Designing a minibinder for a helical surface of FliS

How do you cover a greasy patch when its rim is charged? That is the problem posed by this site on FliS, a flagellar secretion chaperone from Heliobacteriaceae. Its helices present methionines, leucines and aromatic rings, bordered by glutamates and lysines. Nonpolar side chains gain by leaving water, whereas charged ones pay for it unless they find a partner. Every structure and binding effect described here is a computed prediction, and none has been measured.

The target sequence: MATAKPVSTYQTQQVLTRPKEELPLLLYGGAIRFINQSLQAIDKGDKQEAHNSNIRAQDIILELMSTLDMNMEISKSLYSLYEYIQHRLVQGNIAKDKVQLEEARGMLEEMRDTWAEAVKLARKERGVVNE

The starting minibinder, of 82 residues: MFEKLLEALRRIARRAASDDSEEEVYAQADRLEEEIEEALREGYNPEELRMLLLIVRILKKYGRNYFVEFLKEVFAEAREEE

The two are predicted to dock like this:
Amino acid sequence: MATAKPVSTYQTQQVLTRPKEELPLLLYGGAIRFINQSLQAIDKGDKQEAHNSNIRAQDIILELMSTLDMNMEISKSLYSLYEYIQHRLVQGNIAKDKVQLEEARGMLEEMRDTWAEAVKLARKERGVVNE
Amino acid sequence: MFEKLLEALRRIARRAASDDSEEEVYAQADRLEEEIEEALREGYNPEELRMLLLIVRILKKYGRNYFVEFLKEVFAEAREEE
């Protein structure tokens, strides 16, 4: 890939210092942005950009899948959900089908919003640090 | 706490597969969502409950046909392990 690993010490440390429970939010957000880029490229008739952006979104879905602890039973259910999203991205890319991409984006948006809410719920109980 | 709520999701998934009314499935999902949120506020199992909440909300929003079929296969395999 990049010669000097684009992993600058600064960027790597930012990722490593975020609370562990917020890492999926970064991945959901990145996938959504690449899907948006792919949708815009379809509107412009730029099939190469549409493909490249879609592949980047697919790579993020694979990253999400790789973060799952498959010893946890619930992770199997989430893995299946990510597989469904991956399938919609693949099929939507082949057909340049905005409807399938929009479905995948909508699912990721709901996942992002739900995960953020769940993190905040746990923190609100502990965020009353006034004791 | 997590195991209790996970079993509730399994029951909802089985009802969705059995052609129970869509309204009954959504009503049970709404109640389960509220219980998960309360358990999160109380500090139970935050990693597992975040994933569980995510699955419940996706089930509610995207209807039973798209995701229930995939979730049925996952939960059917887990049931066979019992």

The binder lays its third helix along the site, with support from helices 1, 2 and 4. Each step mutates the parent, meaning the best design so far, and is judged against it. Mutations carry forward only when the variant does better.

1. Assume R10N and I58T are introduced. Is binding predicted to drop? Yes, it is, and the starting design remains the parent. Binder Arg10 forms a salt bridge with target Glu73, which the shorter, neutral asparagine cannot keep. On helix 3, Ile58 lies against target Leu81, Met107, Glu110 and Met111, whereas threonine reaches only Leu81. Binder Phe67 also loses its contacts. The missing charge pair and the thinner packing at position 58 are both plausible causes.

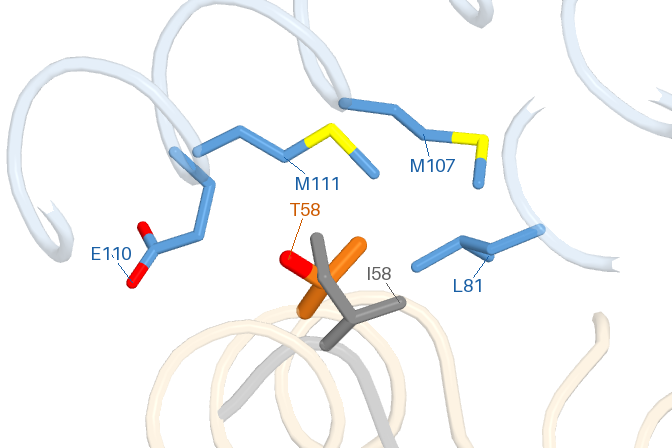
I58T beside target Leu81, Met107, Glu110 and Met111, with the old side chain gray, the new one orange and target residues blue. Here and below, any dashes link polar atoms that lie close in one sampled model; some don't hold up in repeat predictions, and the text doesn't count them.

2. Could E48L and F67V weaken the interaction? Yes, they likely weaken it greatly, and neither is kept. In the parent, Glu48 on helix 3 rests on target Met72, and Phe67 on helix 4 meets target Leu81, Tyr84 and Met107. Valine is smaller and less comfortable in a helix, so it may unsettle helix 4. The variant cannot be placed reliably on the target, however, so its contacts are unknown.

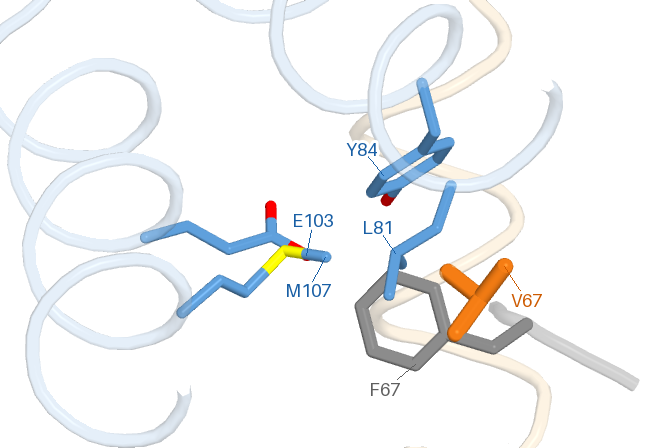
F67V laid onto the parent's pose, near target Leu81, Tyr84, Glu103 and Met107.

3. Do K61W and F75A raise, lower or preserve binding? They lower predicted binding sharply, so the parent stands. Binder Lys61 pairs with target Glu110, and binder Phe75 covers target Ser77. Tryptophan brings bulk without the charge, while alanine removes a ring. Either might explain why no dependable complex emerges.

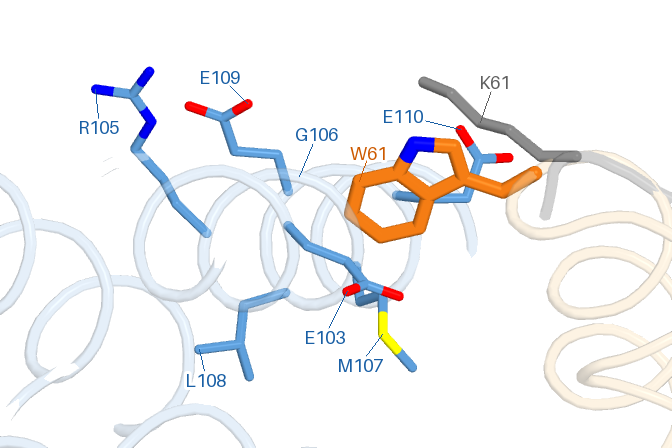
K61W laid onto the parent's pose, with target Gly106, Met107 and Glu110 among its neighbours.

4. Do I58Y and F70D favour or disfavour binding? They strongly disfavour it in the model, which finds no convincing arrangement, and both are dropped. Tyrosine may be too large for the space binder Ile58 fills among target Leu81, Met107 and Met111. Aspartate puts a charge where binder Phe70 offers a nonpolar face to target Tyr84. Together with step 1, this hints that position 58 is particular about size and polarity.

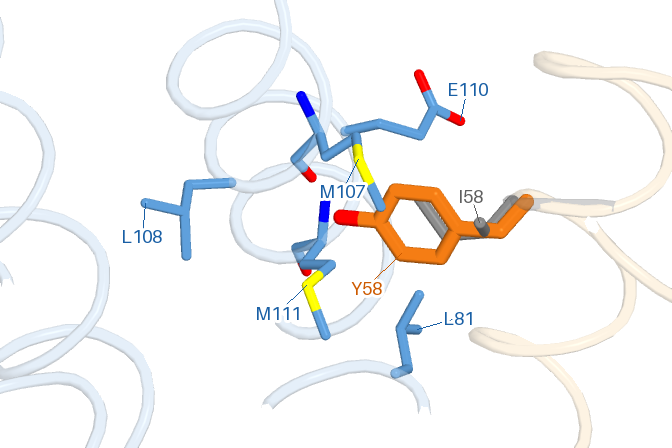
I58Y laid onto the parent's pose, among target Leu81, Met107, Glu110 and Met111.

5. Would you expect E48D and R57K to loosen the binder's hold? Yes, the predicted hold is far looser, and the parent stays. Both mutations conserve charge, but binder Glu48 and Arg57 lean on uncharged target residues, Met72 and Thr114 respectively. Reach and shape may therefore matter here. The variant's placement is uncertain, and these contacts hardly explain so large a loss.

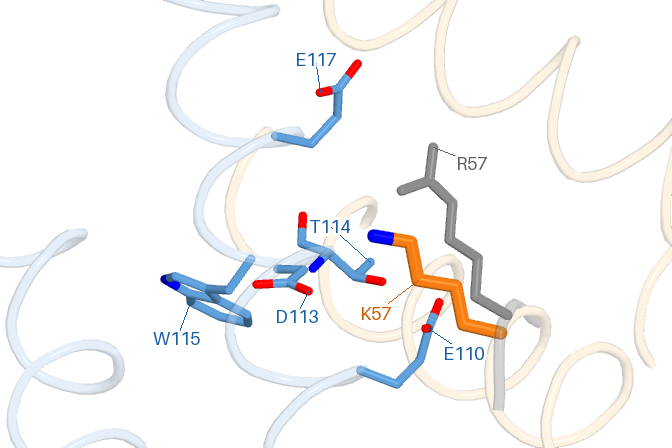
R57K laid onto the parent's pose, near target Glu110, Thr114 and Glu117.

6. Suppose L54Q and F70M are made. Is binding predicted to fall? Yes, steeply, and the pair is set aside. Binder Leu54 sits in the middle of the interface against target Met111, Thr114 and Trp115, where burying glutamine's amide is probably costly. Methionine keeps binder position 70, beside target Tyr84, nonpolar. Chemistry thus casts more suspicion on L54Q, although there is no trustworthy complex to inspect.

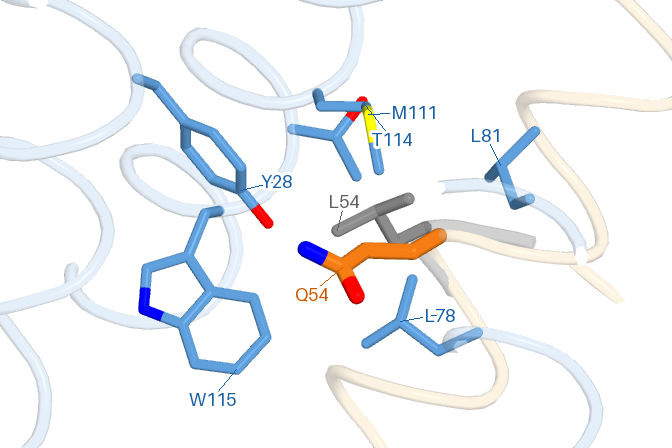
L54Q laid onto the parent's pose, among target Leu78, Met111, Thr114 and Trp115.

7. Could L40Q and R50L weaken the interaction? Yes, it is expected to weaken severely, and neither carries forward. Leu40 on binder helix 2 covers target Ala118 and Leu121, while Arg50 on helix 3 lies along target Trp115, Ala118 and Val119. These partners are all nonpolar, so glutamine looks the poorer match. Without a reliable placement for the variant, that remains an inference.

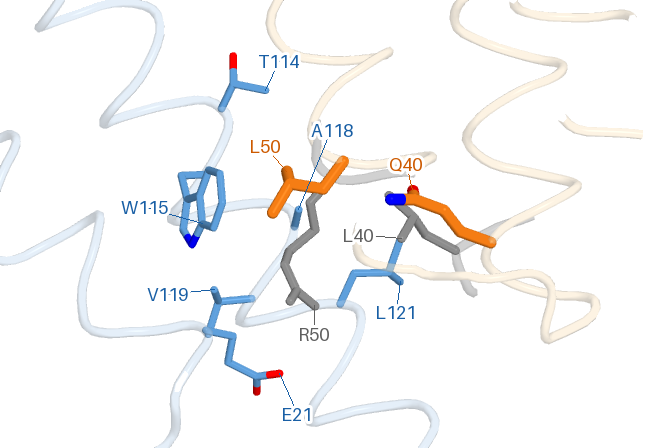
R50L and L40Q with target Trp115, Ala118, Val119 and Leu121.

8. Will I55L and F70V raise binding, lower it or leave it alone? They lower it greatly in the prediction, leaving the docking unresolved and the parent unchanged. Binder Ile55 fits against target Ile74, Ser77 and Leu78, and leucine branches at a different carbon. Valine at binder position 70 may fall short of target Tyr84. Staying hydrophobic is apparently not enough.

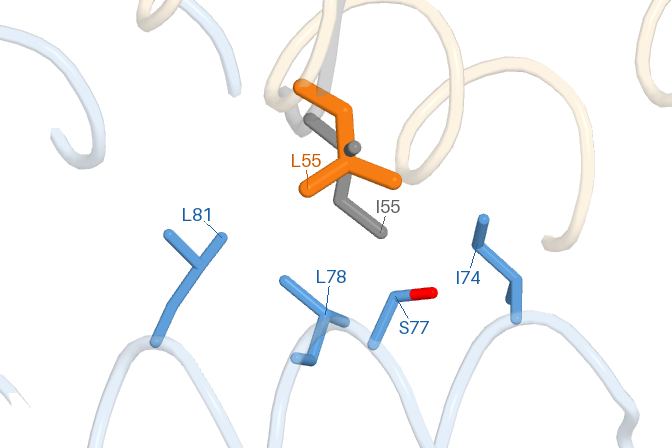
I55L beside target Ile74, Ser77, Leu78 and Leu81.

9. Is binding favoured or disfavoured by K61R and Y62I? It is predicted to be heavily disfavoured, so both are discarded. Binder Tyr62 rests on target Met107 and hydrogen bonds to the backbone there and at Gly106, which isoleucine's side chain cannot do. Arginine could in principle keep binder Lys61's bridge to target Glu110. That makes the tyrosine the likelier loss, though no credible bound structure confirms it.

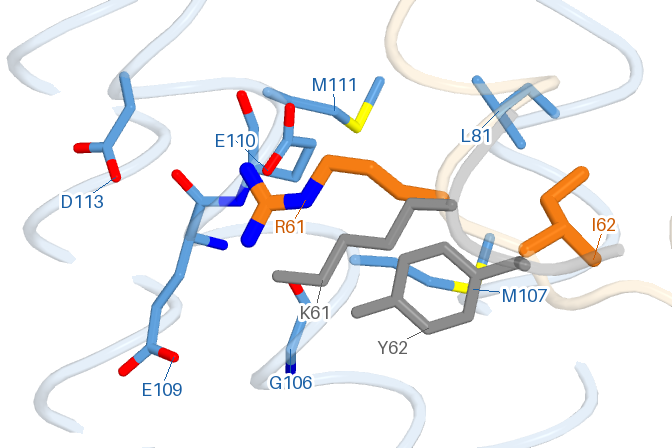
Y62I and K61R laid onto the parent's pose, near target Gly106, Met107 and Glu110.

10. Would you expect L52M and F75Q to loosen the hold? Yes, the modelled hold is much looser, and the parent remains. Binder Leu52 only grazes target Ile74, and binder Phe75 lies over target Ser77. Such modest contacts do not explain why the variant finds no settled position. Perhaps these side chains also support the binder's own fold.

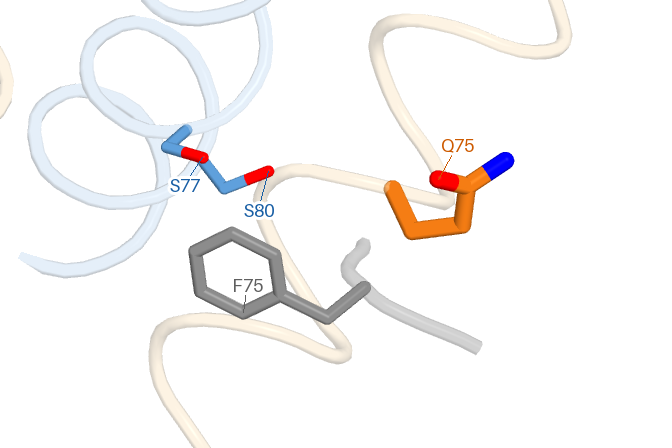
F75Q laid onto the parent's pose, beside target Ser77 and Ser80.

11. Assume R10K and R57A are introduced. Is binding predicted to drop? Yes, by a wide margin, and neither is retained. Lysine keeps the charge that binder Arg10 offers target Glu73, but has less reach. Alanine removes most of the side chain that binder Arg57 lays on target Thr114. With step 5, this suggests that Arg57 matters, but both variants carry another mutation and neither docks convincingly.

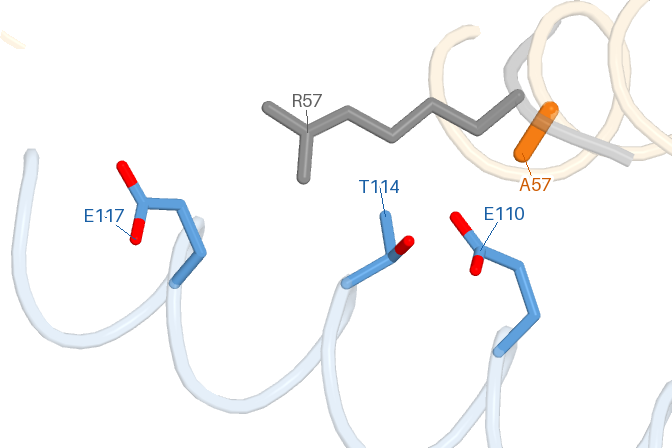
R57A laid onto the parent's pose, near target Glu110, Thr114 and Glu117.

12. Could E47M and L54D weaken the interaction? Yes, it is likely far weaker, with no well-defined complex, and the parent stands. Binder Glu47 touches target Met72, a neighbour that methionine might tolerate. Aspartate at binder position 54, though, would bury a charge against target Met111 and Trp115. As in step 6, the simplest reading is that this spot needs a nonpolar side chain.

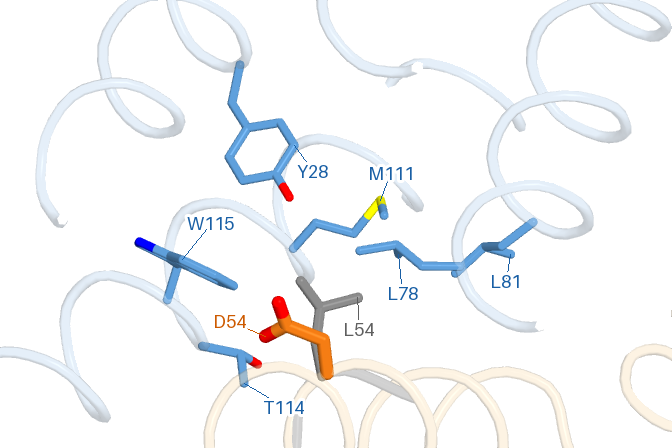
L54D laid onto the parent's pose, among target Leu78, Met111, Thr114 and Trp115.

13. Do Y66K and F70M raise, lower or preserve binding? They raise predicted binding, and this variant becomes the parent. On helix 4, Tyr66 only brushes target Tyr84 and Glu103, whereas lysine hydrogen bonds to the first and forms a salt bridge with the second. Binder Met70 keeps contact with target Tyr84 and adds Met107, while binder Phe67 loses its contacts. Either mutation may help, and seeing F70M tolerated here strengthens the case against L54Q in step 6.

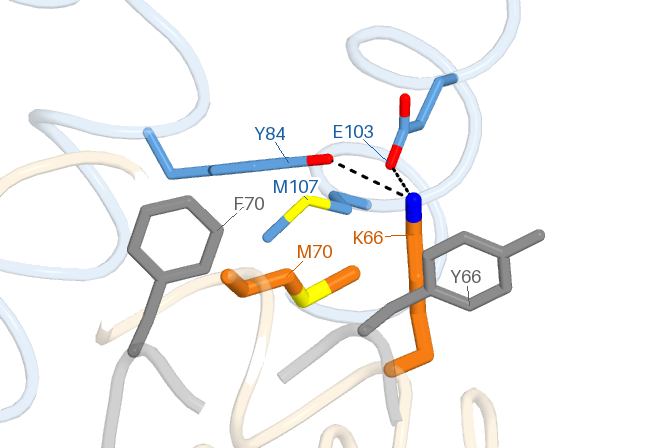
F70M and Y66K with target Tyr84, Glu103 and Met107, the old binder laid onto the new pose.

14. Do R50I and V74Y favour or disfavour binding? They favour it in the model, and both join the parent. Binder Ile50 gives up target Val119 but still covers Trp115 and Ala118, now without bringing a charge to that nonpolar surface. Binder Val74 touches target Glu83 and Tyr84, whereas tyrosine lies on target Lys76 and Ser77. Elsewhere, binder Glu47 gains a salt bridge to target Lys20. The benefit could come from either mutation or from this wider adjustment.

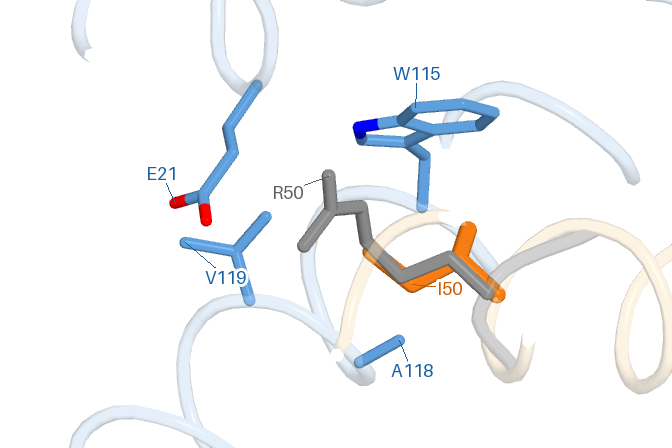
R50I near target Glu21, Trp115, Ala118 and Val119.

15. Would you expect D30S and I36V to loosen the hold? No, the predicted hold is about the same, so the parent is kept. Both positions are on binder helix 2, and neither makes lasting contact with the target before or after mutation. That probably explains the indifference, despite small contact shifts along helix 3.

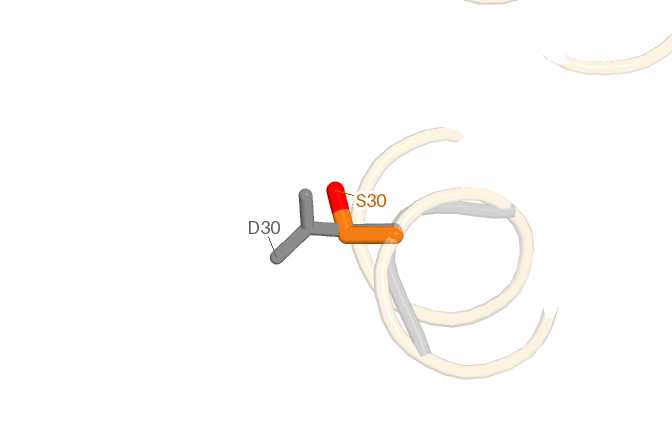
D30S, with no target residue close enough to be drawn.

16. Suppose R41V and K66L are made. Is binding predicted to fall? Yes, it is, and both are dropped. Valine keeps binder Arg41's contact with target Leu121 and removes a positive charge near target Arg126, which seems harmless. Binder Leu66 still touches target Tyr84, but forfeits the hydrogen bond to it and the salt bridge to target Glu103. Losing lysine's polar interactions is the more plausible cause.

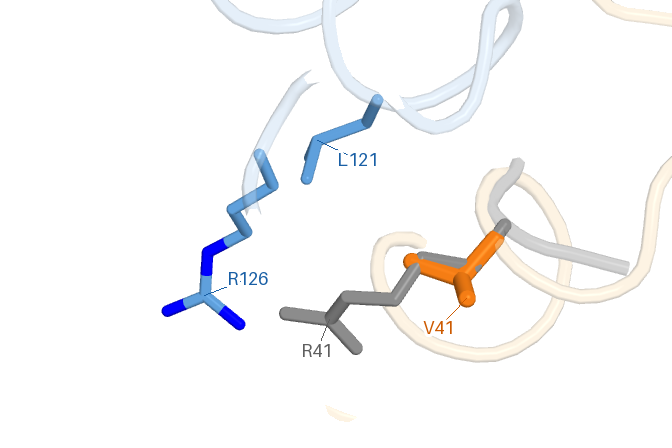
R41V beside target Leu121 and Arg126.

17. Could E47A and L52A weaken the interaction? Yes, they likely do, and the parent stays. Alanine at binder position 47 loses the salt bridge to target Lys20, and at position 52 it scarcely reaches target Ile74, which the parent's leucine covers. Helix 1 contacts change too: binder Leu6 meets target Ile74 in place of Phe2, and binder Arg10 parts from target Glu73. The cost may be spread across these losses.

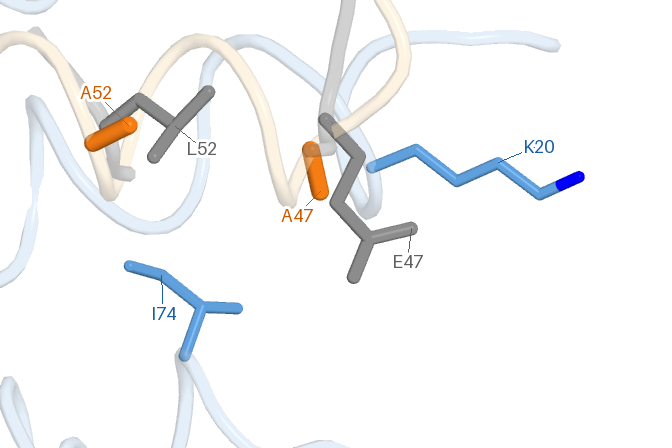
L52A and E47A with target Lys20 and Ile74.

18. Will L9R and E47Y raise binding, lower it or leave it alone? They lower computed binding, and neither is kept. Binder Leu9 hardly meets target Ile74, while arginine gains a salt bridge to target Glu73 and a hydrogen bond to Ser77. Binder Tyr47 trades the bridge to target Lys20 for packing against Trp115. That lost bridge echoes step 17 and may outweigh the gains, but the contacts alone do not settle it.

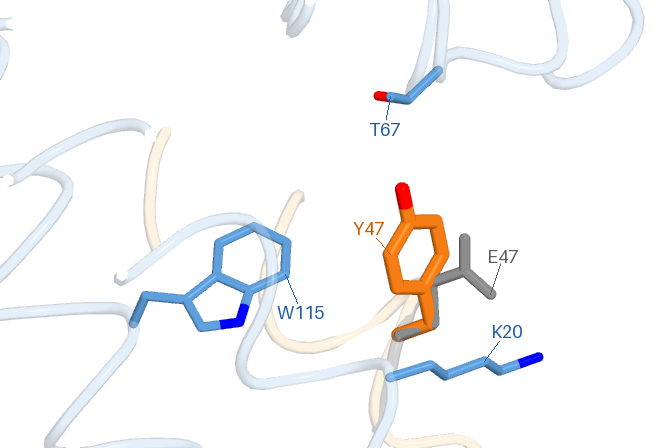
E47Y near target Lys20, Thr67 and Trp115.

19. Is binding favoured or disfavoured by L9F and L71S? It is predicted to be favoured, and both carry forward. Binder Phe9 merely skims target Ser77, much as leucine skims Ile74. Binder Leu71 rests on target Ser77 and Leu81, whereas serine only grazes Ser80 and Leu81. These contacts do not explain the gain. It may be indirect, since binder Ile55 exchanges target Leu81 for Ile74 and Leu78, and binder Arg10 adds packing against target Glu73.

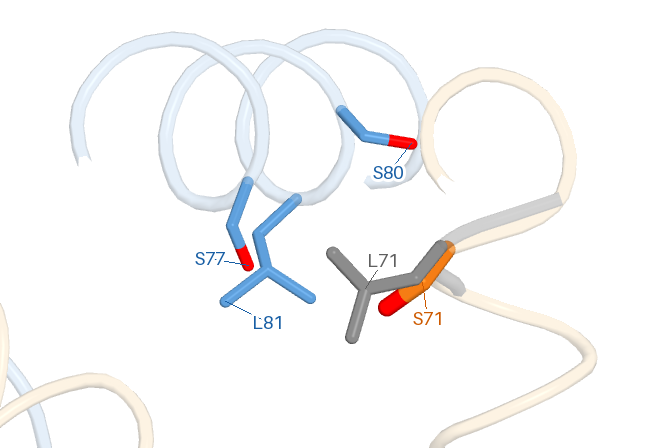
L71S beside target Ser77, Ser80 and Leu81.

The best design overall comes from step 19 and carries L9F, R50I, Y66K, F70M, L71S and V74Y. It is predicted to bind far better than the starting design, and its interface is modelled with confidence.

Its sequence: MFEKLLEAFRRIARRAASDDSEEEVYAQADRLEEEIEEALREGYNPEELIMLLLIVRILKKYGRNKFVEMSKEYFAEAREEE

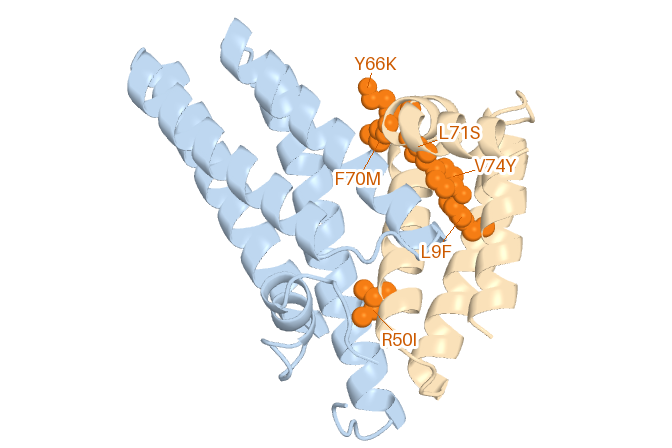
The whole final complex, with the target pale blue, the binder pale orange and side chains that differ from the start as orange spheres.

So what does this target want from a binder? The predictions favour a closely fitted nonpolar stripe on helix 3, where binder Ile50, Met51, Leu54, Ile55 and Ile58 cover target Ile74, Leu78, Leu81, Met111 and Trp115. Binder Leu40 extends that cover to target Ala118 and Leu121, and a flexible Met70 extends it to target Tyr84 and Met107. Tyrosines suit binder positions 62 and 74, where they both pack and hydrogen bond.

Around the rim, the predictions favour long, positive side chains facing the target's glutamates: binder Arg10 at Glu73, Arg57 at Glu117, Lys61 at Glu110 and Lys66 at Glu103. They also favour keeping binder Glu47 near target Lys20. They argue against polar or charged groups in the stripe, especially at position 54, against large changes of size at 58, and against removing the rim's charged partners. Even swaps that look conservative can accompany large predicted losses. Because the mutations come in pairs, each preference for a single position remains an inference.